The target was an Sm domain-containing protein from candidate division MSBL1.

Target sequence: MKNKNNNLIQMTEDKPISLEELLDKEITVQPKGKQKLRGTLTKFDDYMNLVLKNVKEYKDEELVKEYELVVVKGGNIQSITI

Starting antibody Fv (chains H: and L:, each numbered sequentially; target residues take no prefix): VH: QVQLVQSGAEVKKPGASVKVSCKASGYTSAGLVIHWVRQAPGQGLEWVGWIDFDRGSTFYAQKFRGRVTMTRDTSISTAYMELSRLRSDDTAVYYCARFNPRILSTAFAYWGRGTLVTVSS VL: QAVLTQPPSVSGAPGQRVTISCTGSSSNIGGLNDVHWYQQLPGTAPKLLIYGDNERPSGVPDRFSGSKSGTSASLAITGLQAEDEADYYCQSSDDSVRARVFGGGTQLTVL

Structure prediction before any mutation:
Amino acid sequence: MKNKNNNLIQMTEDKPISLEELLDKEITVQPKGKQKLRGTLTKFDDYMNLVLKNVKEYKDEELVKEYELVVVKGGNIQSITI
Amino acid sequence: QVQLVQSGAEVKKPGASVKVSCKASGYTSAGLVIHWVRQAPGQGLEWVGWIDFDRGSTFYAQKFRGRVTMTRDTSISTAYMELSRLRSDDTAVYYCARFNPRILSTAFAYWGRGTLVTVSS
Amino acid sequence: QAVLTQPPSVSGAPGQRVTISCTGSSSNIGGLNDVHWYQQLPGTAPKLLIYGDNERPSGVPDRFSGSKSGTSASLAITGLQAEDEADYYCQSSDDSVRARVFGGGTQLTVL
């Protein structure tokens, strides 16, 4: 059974923000067990797979890598912040 | 599956307002967001903005800010677009559209059949 | 004025190949933003024809194809048929105004 209530984005107290509200915005994605990624959200699907562009990877707030495009699988996402 | 059913044609005078509806059915578990796109007779497509059903958040193209208001009624899965202070150049077919939530894409995969709004004296 | 530039019209004979160009800028097509194509038959809503630069939705024949290079995209139609006579629109996202942007449309005539 797919996760039907796995809401990784919280912008308001009681309602999840839609990923479409985040389209074309710079967001921070915390992957499970990996470093933070910050980039511009360009695509998503209902499985929470994301494509980010102009991505920076951070370890303890220090920039350690840059990528043109990153695909983040929805199952690997711990959280998304603005 | 996903169907977008729009309200019928409207005839309005300059200065009036119009409210067009778009009922969404068969949608998936992804948050529903409805985009609006218009097309004046013999002209191209022009994006108006979107409304998110969950929060009621909206985003309008700059050209329409101050004249367009988008709302929704979640109990009947219906989005509305209201355009005020109508002018003759607002005569157009108004479409609602949305992405296919099952693919990694921002393309408008589903379209309503359109609502003709005619503004004439 | 349309943000993306398309030729106003193109024509071809049955069986031929035609292409429709779509020219943008670094803030849209050139900014790693996908290009989508829509077919609009007279009196109908647009129909998604190509998404993600070059992907075909189910039910769209493989004689339709898309490509993107730099700040431009192209739709190709091979084996041209009478029912292909329609208007064609390209569409992308524009980063600078955070908007969905369309080409002005191309009227395809099949001679």
């Amino acid at each position: 059974m797919k996760n039907k209530n796995n809401n990784l984005i919280q912008m308001t107290e009681d309602k999840p923000i839609s990923l479409e509200e985040l389209l074309d915005k710079e967001i921070t994605v915390q992957p499970k067990g990996k470093q933070k990624l910050r980039g511009t959200l360009t695509k998503f699907d209902d499985y929470m797979n994301l494509v980010l562009k102009n991505v920076k990877e951070y370890k303890d707030e220090e920039l350690v890598k840059e990528y043109e495009l990153v695909v983040v699988k929805g199952g690997n996402i711990q959280s998304i912040t603005i | 599956q996903v169907q977008l059913v729009q309200s019928g044609a409207e005839v309005k005078k300059p200065g009036a307002s119009v409210k067009v509806s778009c009922k969404a059915s068969g949608y998936t578990s992804a948050g529903l967001v409805i985009h609006w796109v218009r097309q004046a007779p013999g002209q191209g497509l022009e994006w108006v903005g979107w409304i998110d059903f969950d929060r009621g958040s909206t985003f309008y193209a700059q050209k329409f800010r101050g004249r367009v208001t988008m709302t929704r009624d979640t109990s009947i899965s219906t989005a509305y677009m209201e355009l005020s202070r109508l002018r003759s150049d607002d005569t157009a077919v108004y479409y609602c559209a949305r992405f296919n939530p099952r693919i990694l894409s921002t393309a408008f995969a589903y379209w309503g059949r359109g609502t003709l709004v005619t503004v004439s004296s | 004025q349309a943000v993306l530039t398309q030729p106003p019209s193109v024509s071809g004979a049955p069986g031929q190949r035609v292409t429709i160009s779509c020219t943008g800028s670094s803030s849209n097509i050139g900014g790693l933003n996908d290009v989508h194509w829509y077919q609009q038959l007279p009196g109908t809503a647009p129909k998604l024809l190509i998404y993600g630069d070059n992907e075909r939705p189910s039910g769209v024949p493989d004689r339709f194809s898309g490509s993107k290079s730099g700040t431009s995209a192209s739709l190709a139609i091979t084996g041209l048929q009478a029912e292909d006579e329609a208007d064609y629109y390209c569409q992308s996202s524009d980063d600078s105004v955070r908007a969905r942007v369309f080409g002005g449309g191309t009227q395809l005539t099949v001679l």

All structures and outcomes here were computed, with none measured by experiment.

With serine in place of H:Arg55, predicted binding weakened sharply. This CDR-H2 arginine had lain against Pro16, Ile17 and Glu21, forming a salt bridge with the glutamate. The mutant could not be placed reliably on the target, probably because serine offered neither the reach nor the positive charge.

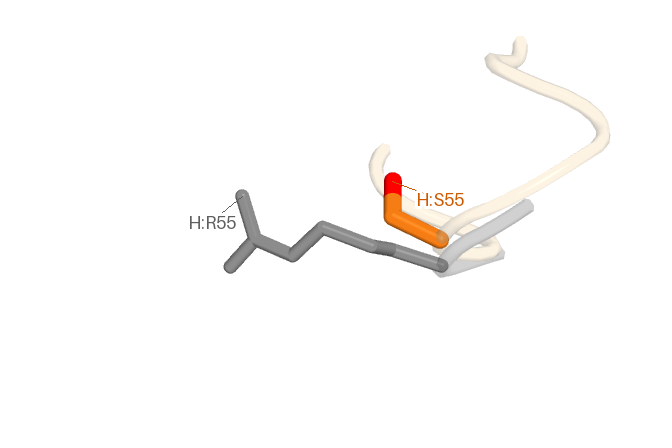
Serine in place of H:Arg55, with the old binder laid onto the new pose; close-ups show old side chains in gray, new ones in orange and any target residues in blue. Dashes in these pictures mark polar contacts in a single prediction; the discussion ignores those that don't recur across predictions.

The expected effect on affinity of asparagine in place of H:Arg102 was detrimental. This CDR-H3 arginine had only grazed Asp46 and Tyr47, and the mutant's pose was uncertain, so the contacts explained little. Longer-range attraction to Asp46 may have mattered.

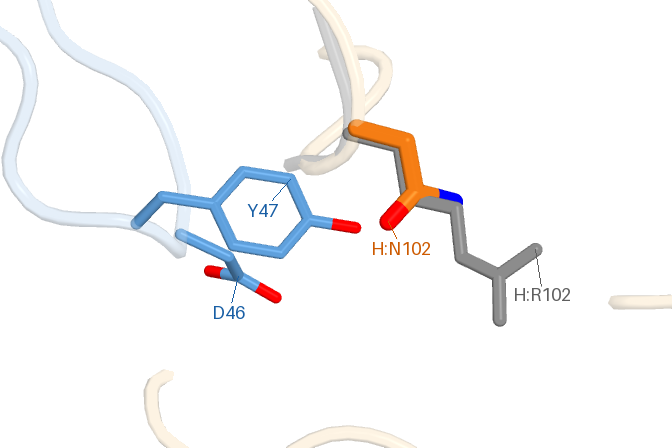
Asparagine in place of H:Arg102, with Asp46 and Tyr47.

The mutation to asparagine in place of H:Val33 severely compromised predicted affinity. The CDR-H1 valine had rested against Glu20, and no dependable pose emerged without it. Even a glutamate has a nonpolar stem, which may have suited valine better than a polar amide.

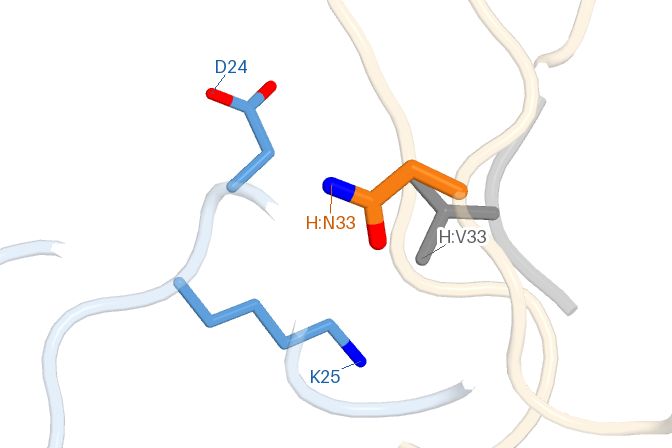
Asparagine in place of H:Val33, with Asp24 and Lys25, the old binder overlaid on the new pose.

With glutamate in place of H:Arg55, modelled binding fell steeply. The binding mode became uncertain, and in the original arrangement an acid here would have faced its own charge on Glu21. Since neutral serine also fared badly, losing arginine's contacts was probably damaging even without repulsion.

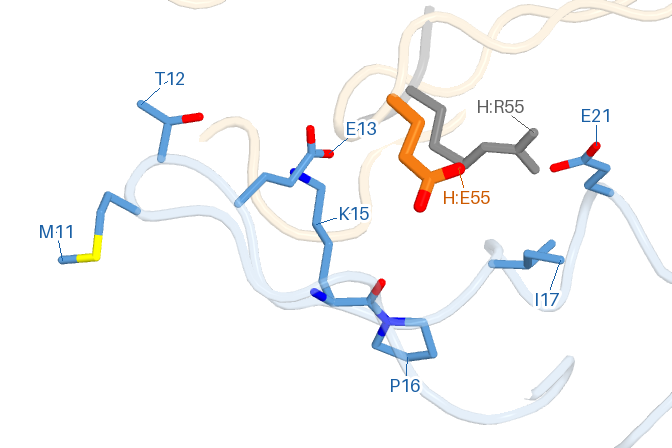
Glutamate in place of H:Arg55, with target residues including Lys15, Pro16, Ile17 and Glu21.

The computed effect of phenylalanine in place of L:Asn33 was detrimental to affinity. The CDR-L1 asparagine had hydrogen-bonded to Lys53. Phenylalanine is bulkier and lacks an oxygen to accept that bond, a plausible reason why the mutant found no convincing pose.

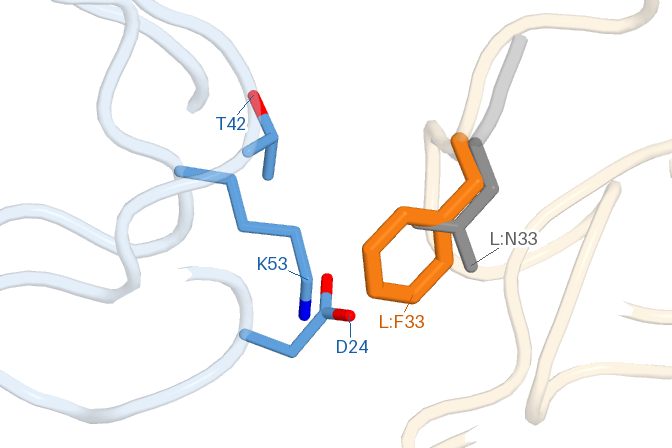
Phenylalanine in place of L:Asn33, with Asp24, Thr42 and Lys53.

The mutation to serine in place of H:Asp52 boosted predicted affinity. The aspartate had held a negative charge close to Glu21, whereas serine nestled against that glutamate and hydrogen-bonded to it. Trading repulsion for a small, neutral donor in CDR-H2 likely explained the gain, and this mutant became the baseline.

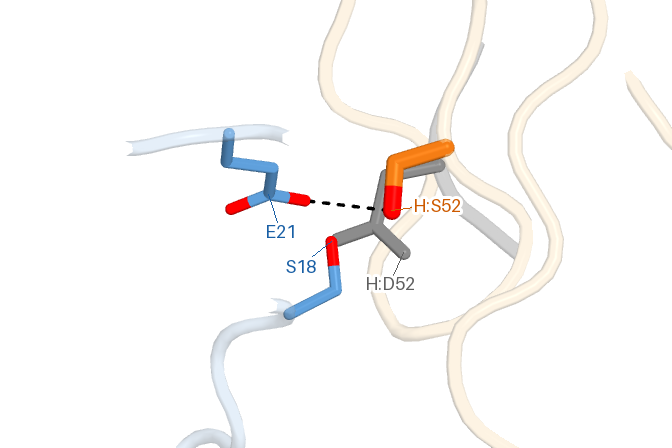
Serine in place of H:Asp52, with Ser18 and Glu21.

With serine in place of H:Leu104, predicted binding weakened relative to the new baseline. The CDR-H3 leucine had covered Lys43, Phe44, Asp45, Asn49 and Val51 on the target's strands, while serine made no lasting contact.

Its neighbours found new partners: H:Pro101 met Phe44, H:Ser105 hydrogen-bonded to that residue's backbone, and H:Arg102 formed a salt bridge with Asp46. However, the backbone bond between H:Pro101 and Asp46 disappeared, as did the packing of L:Leu32 against Lys53 and L:Arg98 against Lys25. The new contacts apparently could not make up for a well-seated hydrophobic side chain.

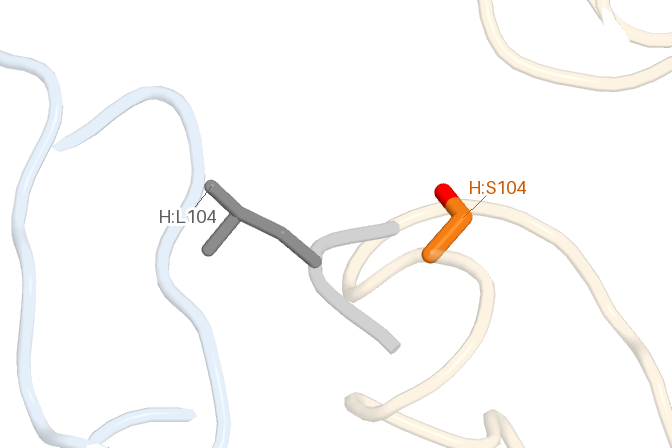
Serine in place of H:Leu104, with the old binder overlaid on the new pose.

For serine in place of L:Asn33, the expected effect on affinity was strongly detrimental. No trustworthy pose remained. Serine can form hydrogen bonds but is shorter than asparagine, so this result and the phenylalanine one suggested that Lys53 needed both the amide's polarity and its reach.

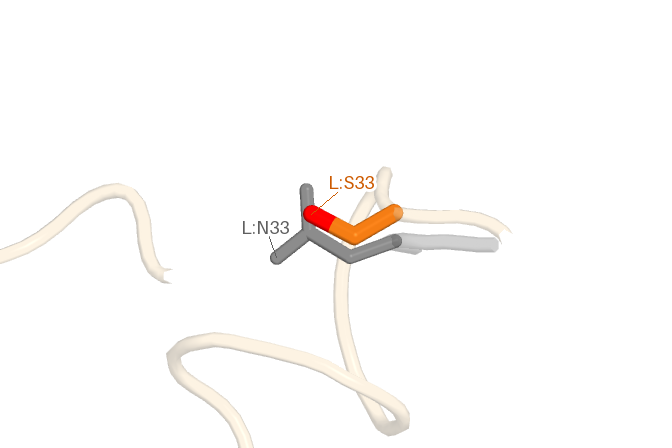
Serine in place of L:Asn33, with the old binder superimposed on the new pose.

The mutation to glycine in place of L:Leu32 greatly compromised modelled affinity. Leucine had leaned on Lys53 and Glu68 in the baseline, but glycine kept no stable contact, and L:Arg98 lost its hydrogen bond to the Leu23 backbone. Removing the side chain probably cost packing and may also have loosened CDR-L1.

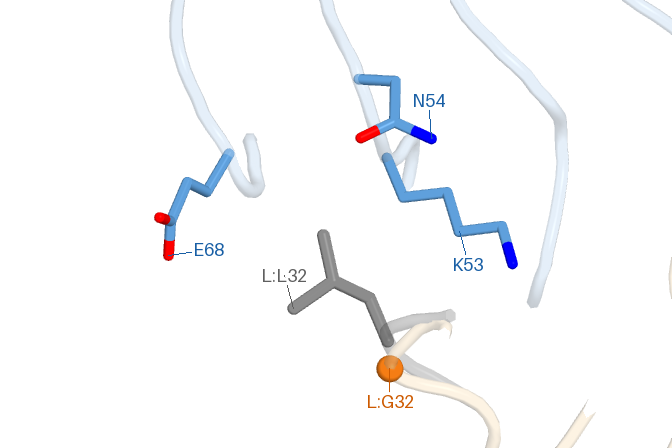
Glycine in place of L:Leu32, with Lys53, Asn54 and Glu68.

With serine in place of H:Gly31, predicted binding held steady. Glycine had brushed Ser18 and Glu20, and serine brushed only Ser18, while the framework residue H:Arg72 came near the like-charged Lys15. The hydroxyl seemed to add little at this edge of the site, and the baseline kept glycine.

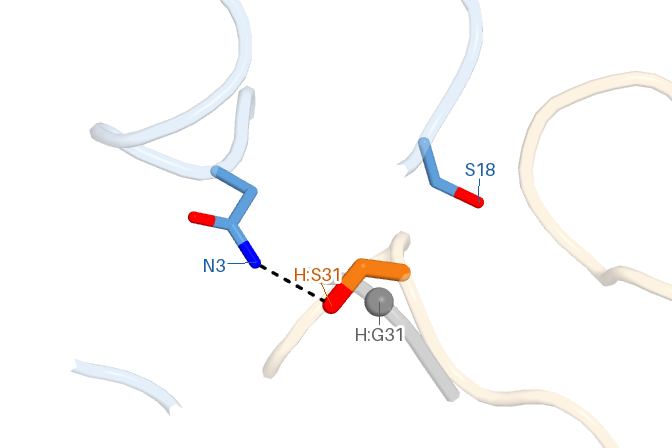
Serine in place of H:Gly31, with Asn3 and Ser18.

The effect of arginine in place of L:Ser93 on computed affinity was detrimental. Serine had scarcely reached Asp24, whereas arginine packed against it and formed a salt bridge, but also brought positive charge close to Lys53. Three contacts were lost elsewhere: the H:His35 hydrogen bond to Glu20, the H:Arg55 salt bridge to Glu21 and the packing of L:Leu32 against Lys53. The new ion pair apparently cost more than it returned.

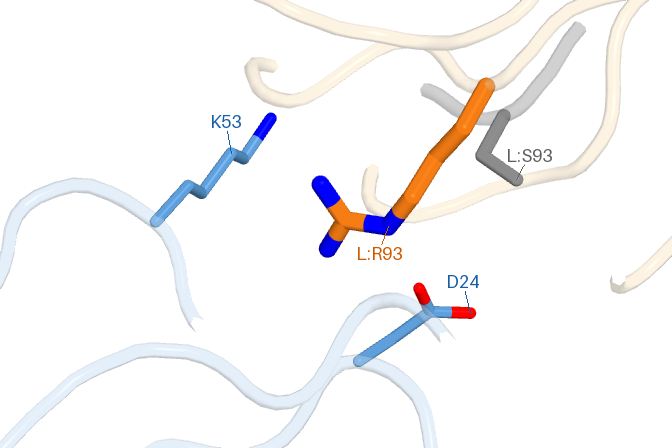
Arginine in place of L:Ser93, with Asp24 and Lys53.

The mutation to asparagine in place of L:Asp34 badly compromised predicted affinity. The aspartate had formed a salt bridge with Lys43, and the mutant had no well-defined pose. Because the two side chains are nearly the same size, the result pointed to the negative charge as the important feature.

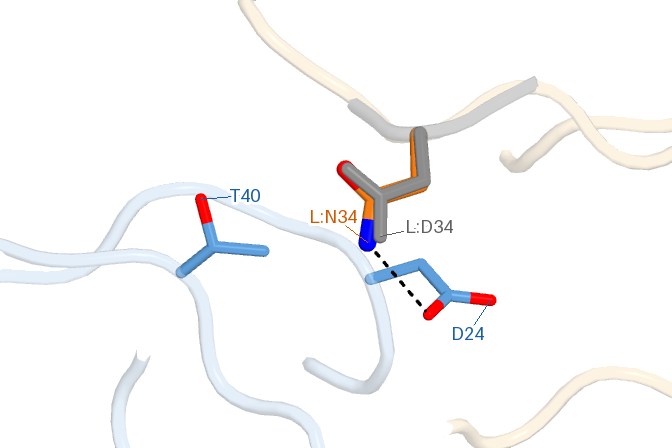
Asparagine in place of L:Asp34, with Asp24 and Thr40, the old binder overlaid on the new pose.

With tyrosine in place of L:Arg100, modelled binding weakened drastically. This CDR-L3 arginine had paired with Asp24, and the mutant could not be positioned with confidence. Tyrosine is large but uncharged, so the missing salt bridge was the likely cause.

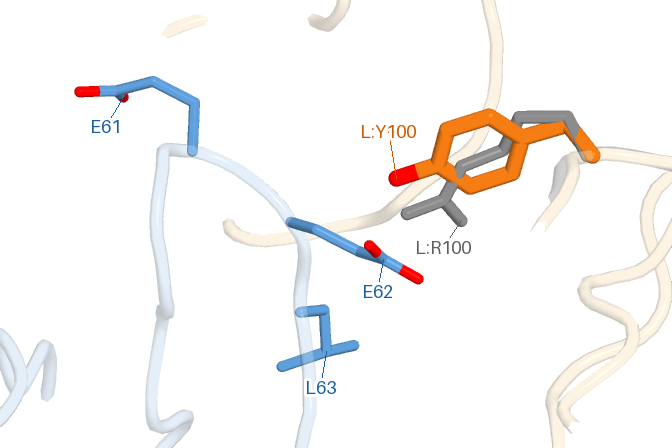
Tyrosine in place of L:Arg100, with Glu61, Glu62 and Leu63, the old binder laid onto the new pose.

From tyrosine in place of L:Arg98, essentially no effect on affinity was expected. Arginine had hydrogen-bonded to the Leu23 backbone and lain along Lys25, while tyrosine made no persistent contact. Those interactions seemed dispensable, perhaps because they put two positive side chains together. The baseline was unchanged.

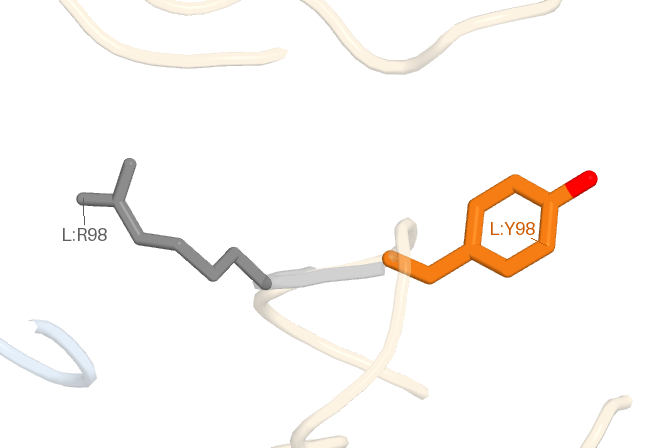
Tyrosine in place of L:Arg98, with the old binder superimposed on the new pose.

The mutation to leucine in place of H:Ile103 boosted computed affinity. Both isomers only skimmed Phe44 and Asp45, so the contacts did not explain the gain, though moving the branch away from the backbone might have eased the CDR-H3 conformation. The leucine joined H:Ser52 in the baseline.

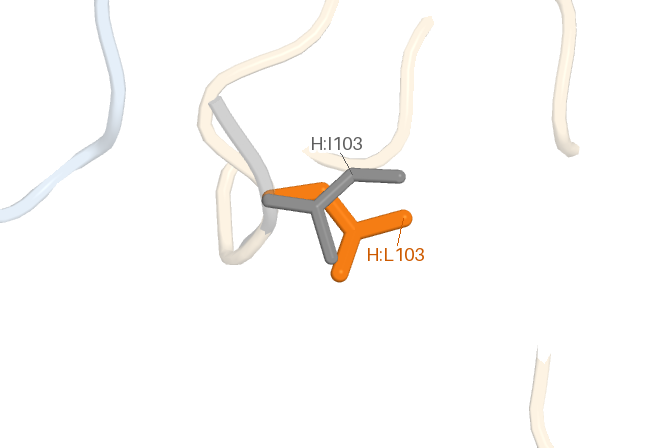
Leucine in place of H:Ile103, with no target residue near enough to draw.

With alanine in place of H:Asp54, predicted binding improved. Aspartate had made only glancing contact with Asn3 and Ser18, whereas alanine settled against Ile17. In addition, H:Tyr27 gained a hydrogen bond to Asp46, and the H:Gly31 backbone gained one to Ser18. A methyl group presumably suited the nonpolar isoleucine better than a carboxylate did, and this mutation was also carried forward.

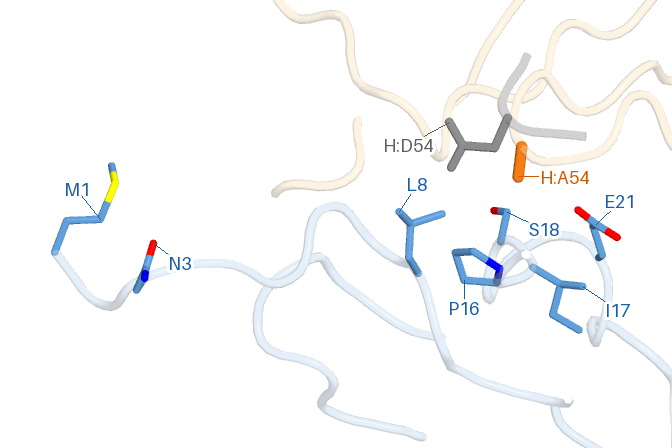
Alanine in place of H:Asp54, with target residues including Asn3, Ile17, Ser18 and Glu21.

For lysine in place of L:Arg98, the expected effect on affinity was negligible. In this baseline the arginine lay against Lys25 despite their shared charge, and lysine held no consistent contact. As with tyrosine, the position appeared tolerant, and arginine stayed.

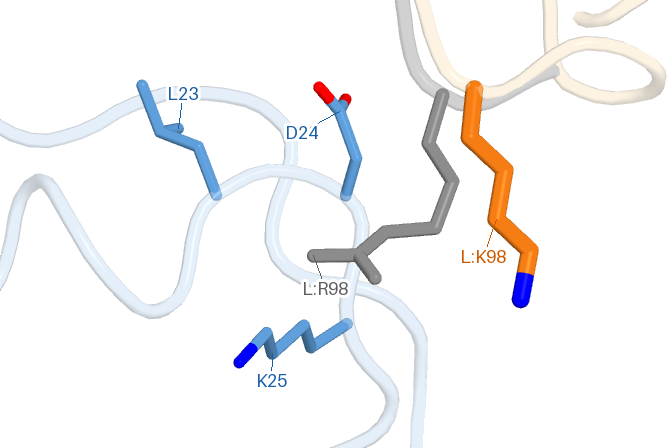
Lysine in place of L:Arg98, with Leu23, Asp24 and Lys25.

The best design combined serine in place of H:Asp52, alanine in place of H:Asp54 and leucine in place of H:Ile103. It ranked far above the start in predicted binding, and its interface was modelled with confidence.

Final sequence: VH: QVQLVQSGAEVKKPGASVKVSCKASGYTSAGLVIHWVRQAPGQGLEWVGWISFARGSTFYAQKFRGRVTMTRDTSISTAYMELSRLRSDDTAVYYCARFNPRLLSTAFAYWGRGTLVTVSS VL: QAVLTQPPSVSGAPGQRVTISCTGSSSNIGGLNDVHWYQQLPGTAPKLLIYGDNERPSGVPDRFSGSKSGTSASLAITGLQAEDEADYYCQSSDDSVRARVFGGGTQLTVL

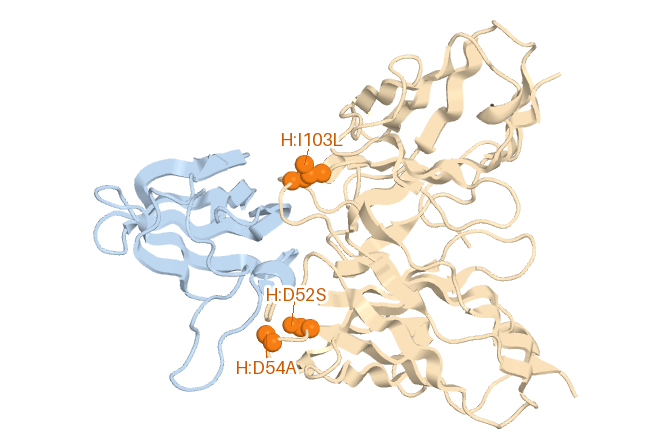
The whole final complex, with the target in pale blue, the binder in pale orange and side chains that differ from the start as orange spheres.

At the target's acidic helix, the predictions favored hydrogen-bond donors backed by packing. Glu20 bonded to H:His35 and lay against H:Val33 and H:Phe99, while Glu21 bonded to H:Ser52 and H:Ser57 beside H:Trp50. Nearby, Ile17 took the small, nonpolar H:Ala54 and the long H:Arg55, which in the final model also lay against Lys15 but no longer bridged to Glu21.

Across the strands, they favored the hydrophobic H:Leu104, with leucine before it and H:Pro101 bonded backbone to backbone with the adjoining Asp46. The light chain supplied matched charges: L:Asp34 for Lys43, L:Asp95 for Lys53 and L:Arg100 for Asp24. Lys53 was also best served by the bulk of L:Leu32 and the amide of L:Asn33.

H:Gly31 and L:Arg98 tolerated the replacements tried. The predictions argued against putting acids beside Glu21, swapping hydrophobic contacts for small or polar residues, removing H:Arg55 or H:Arg102, neutralizing the partners of Lys43 and Asp24, or adding a salt bridge that brought positive charge close to Lys53.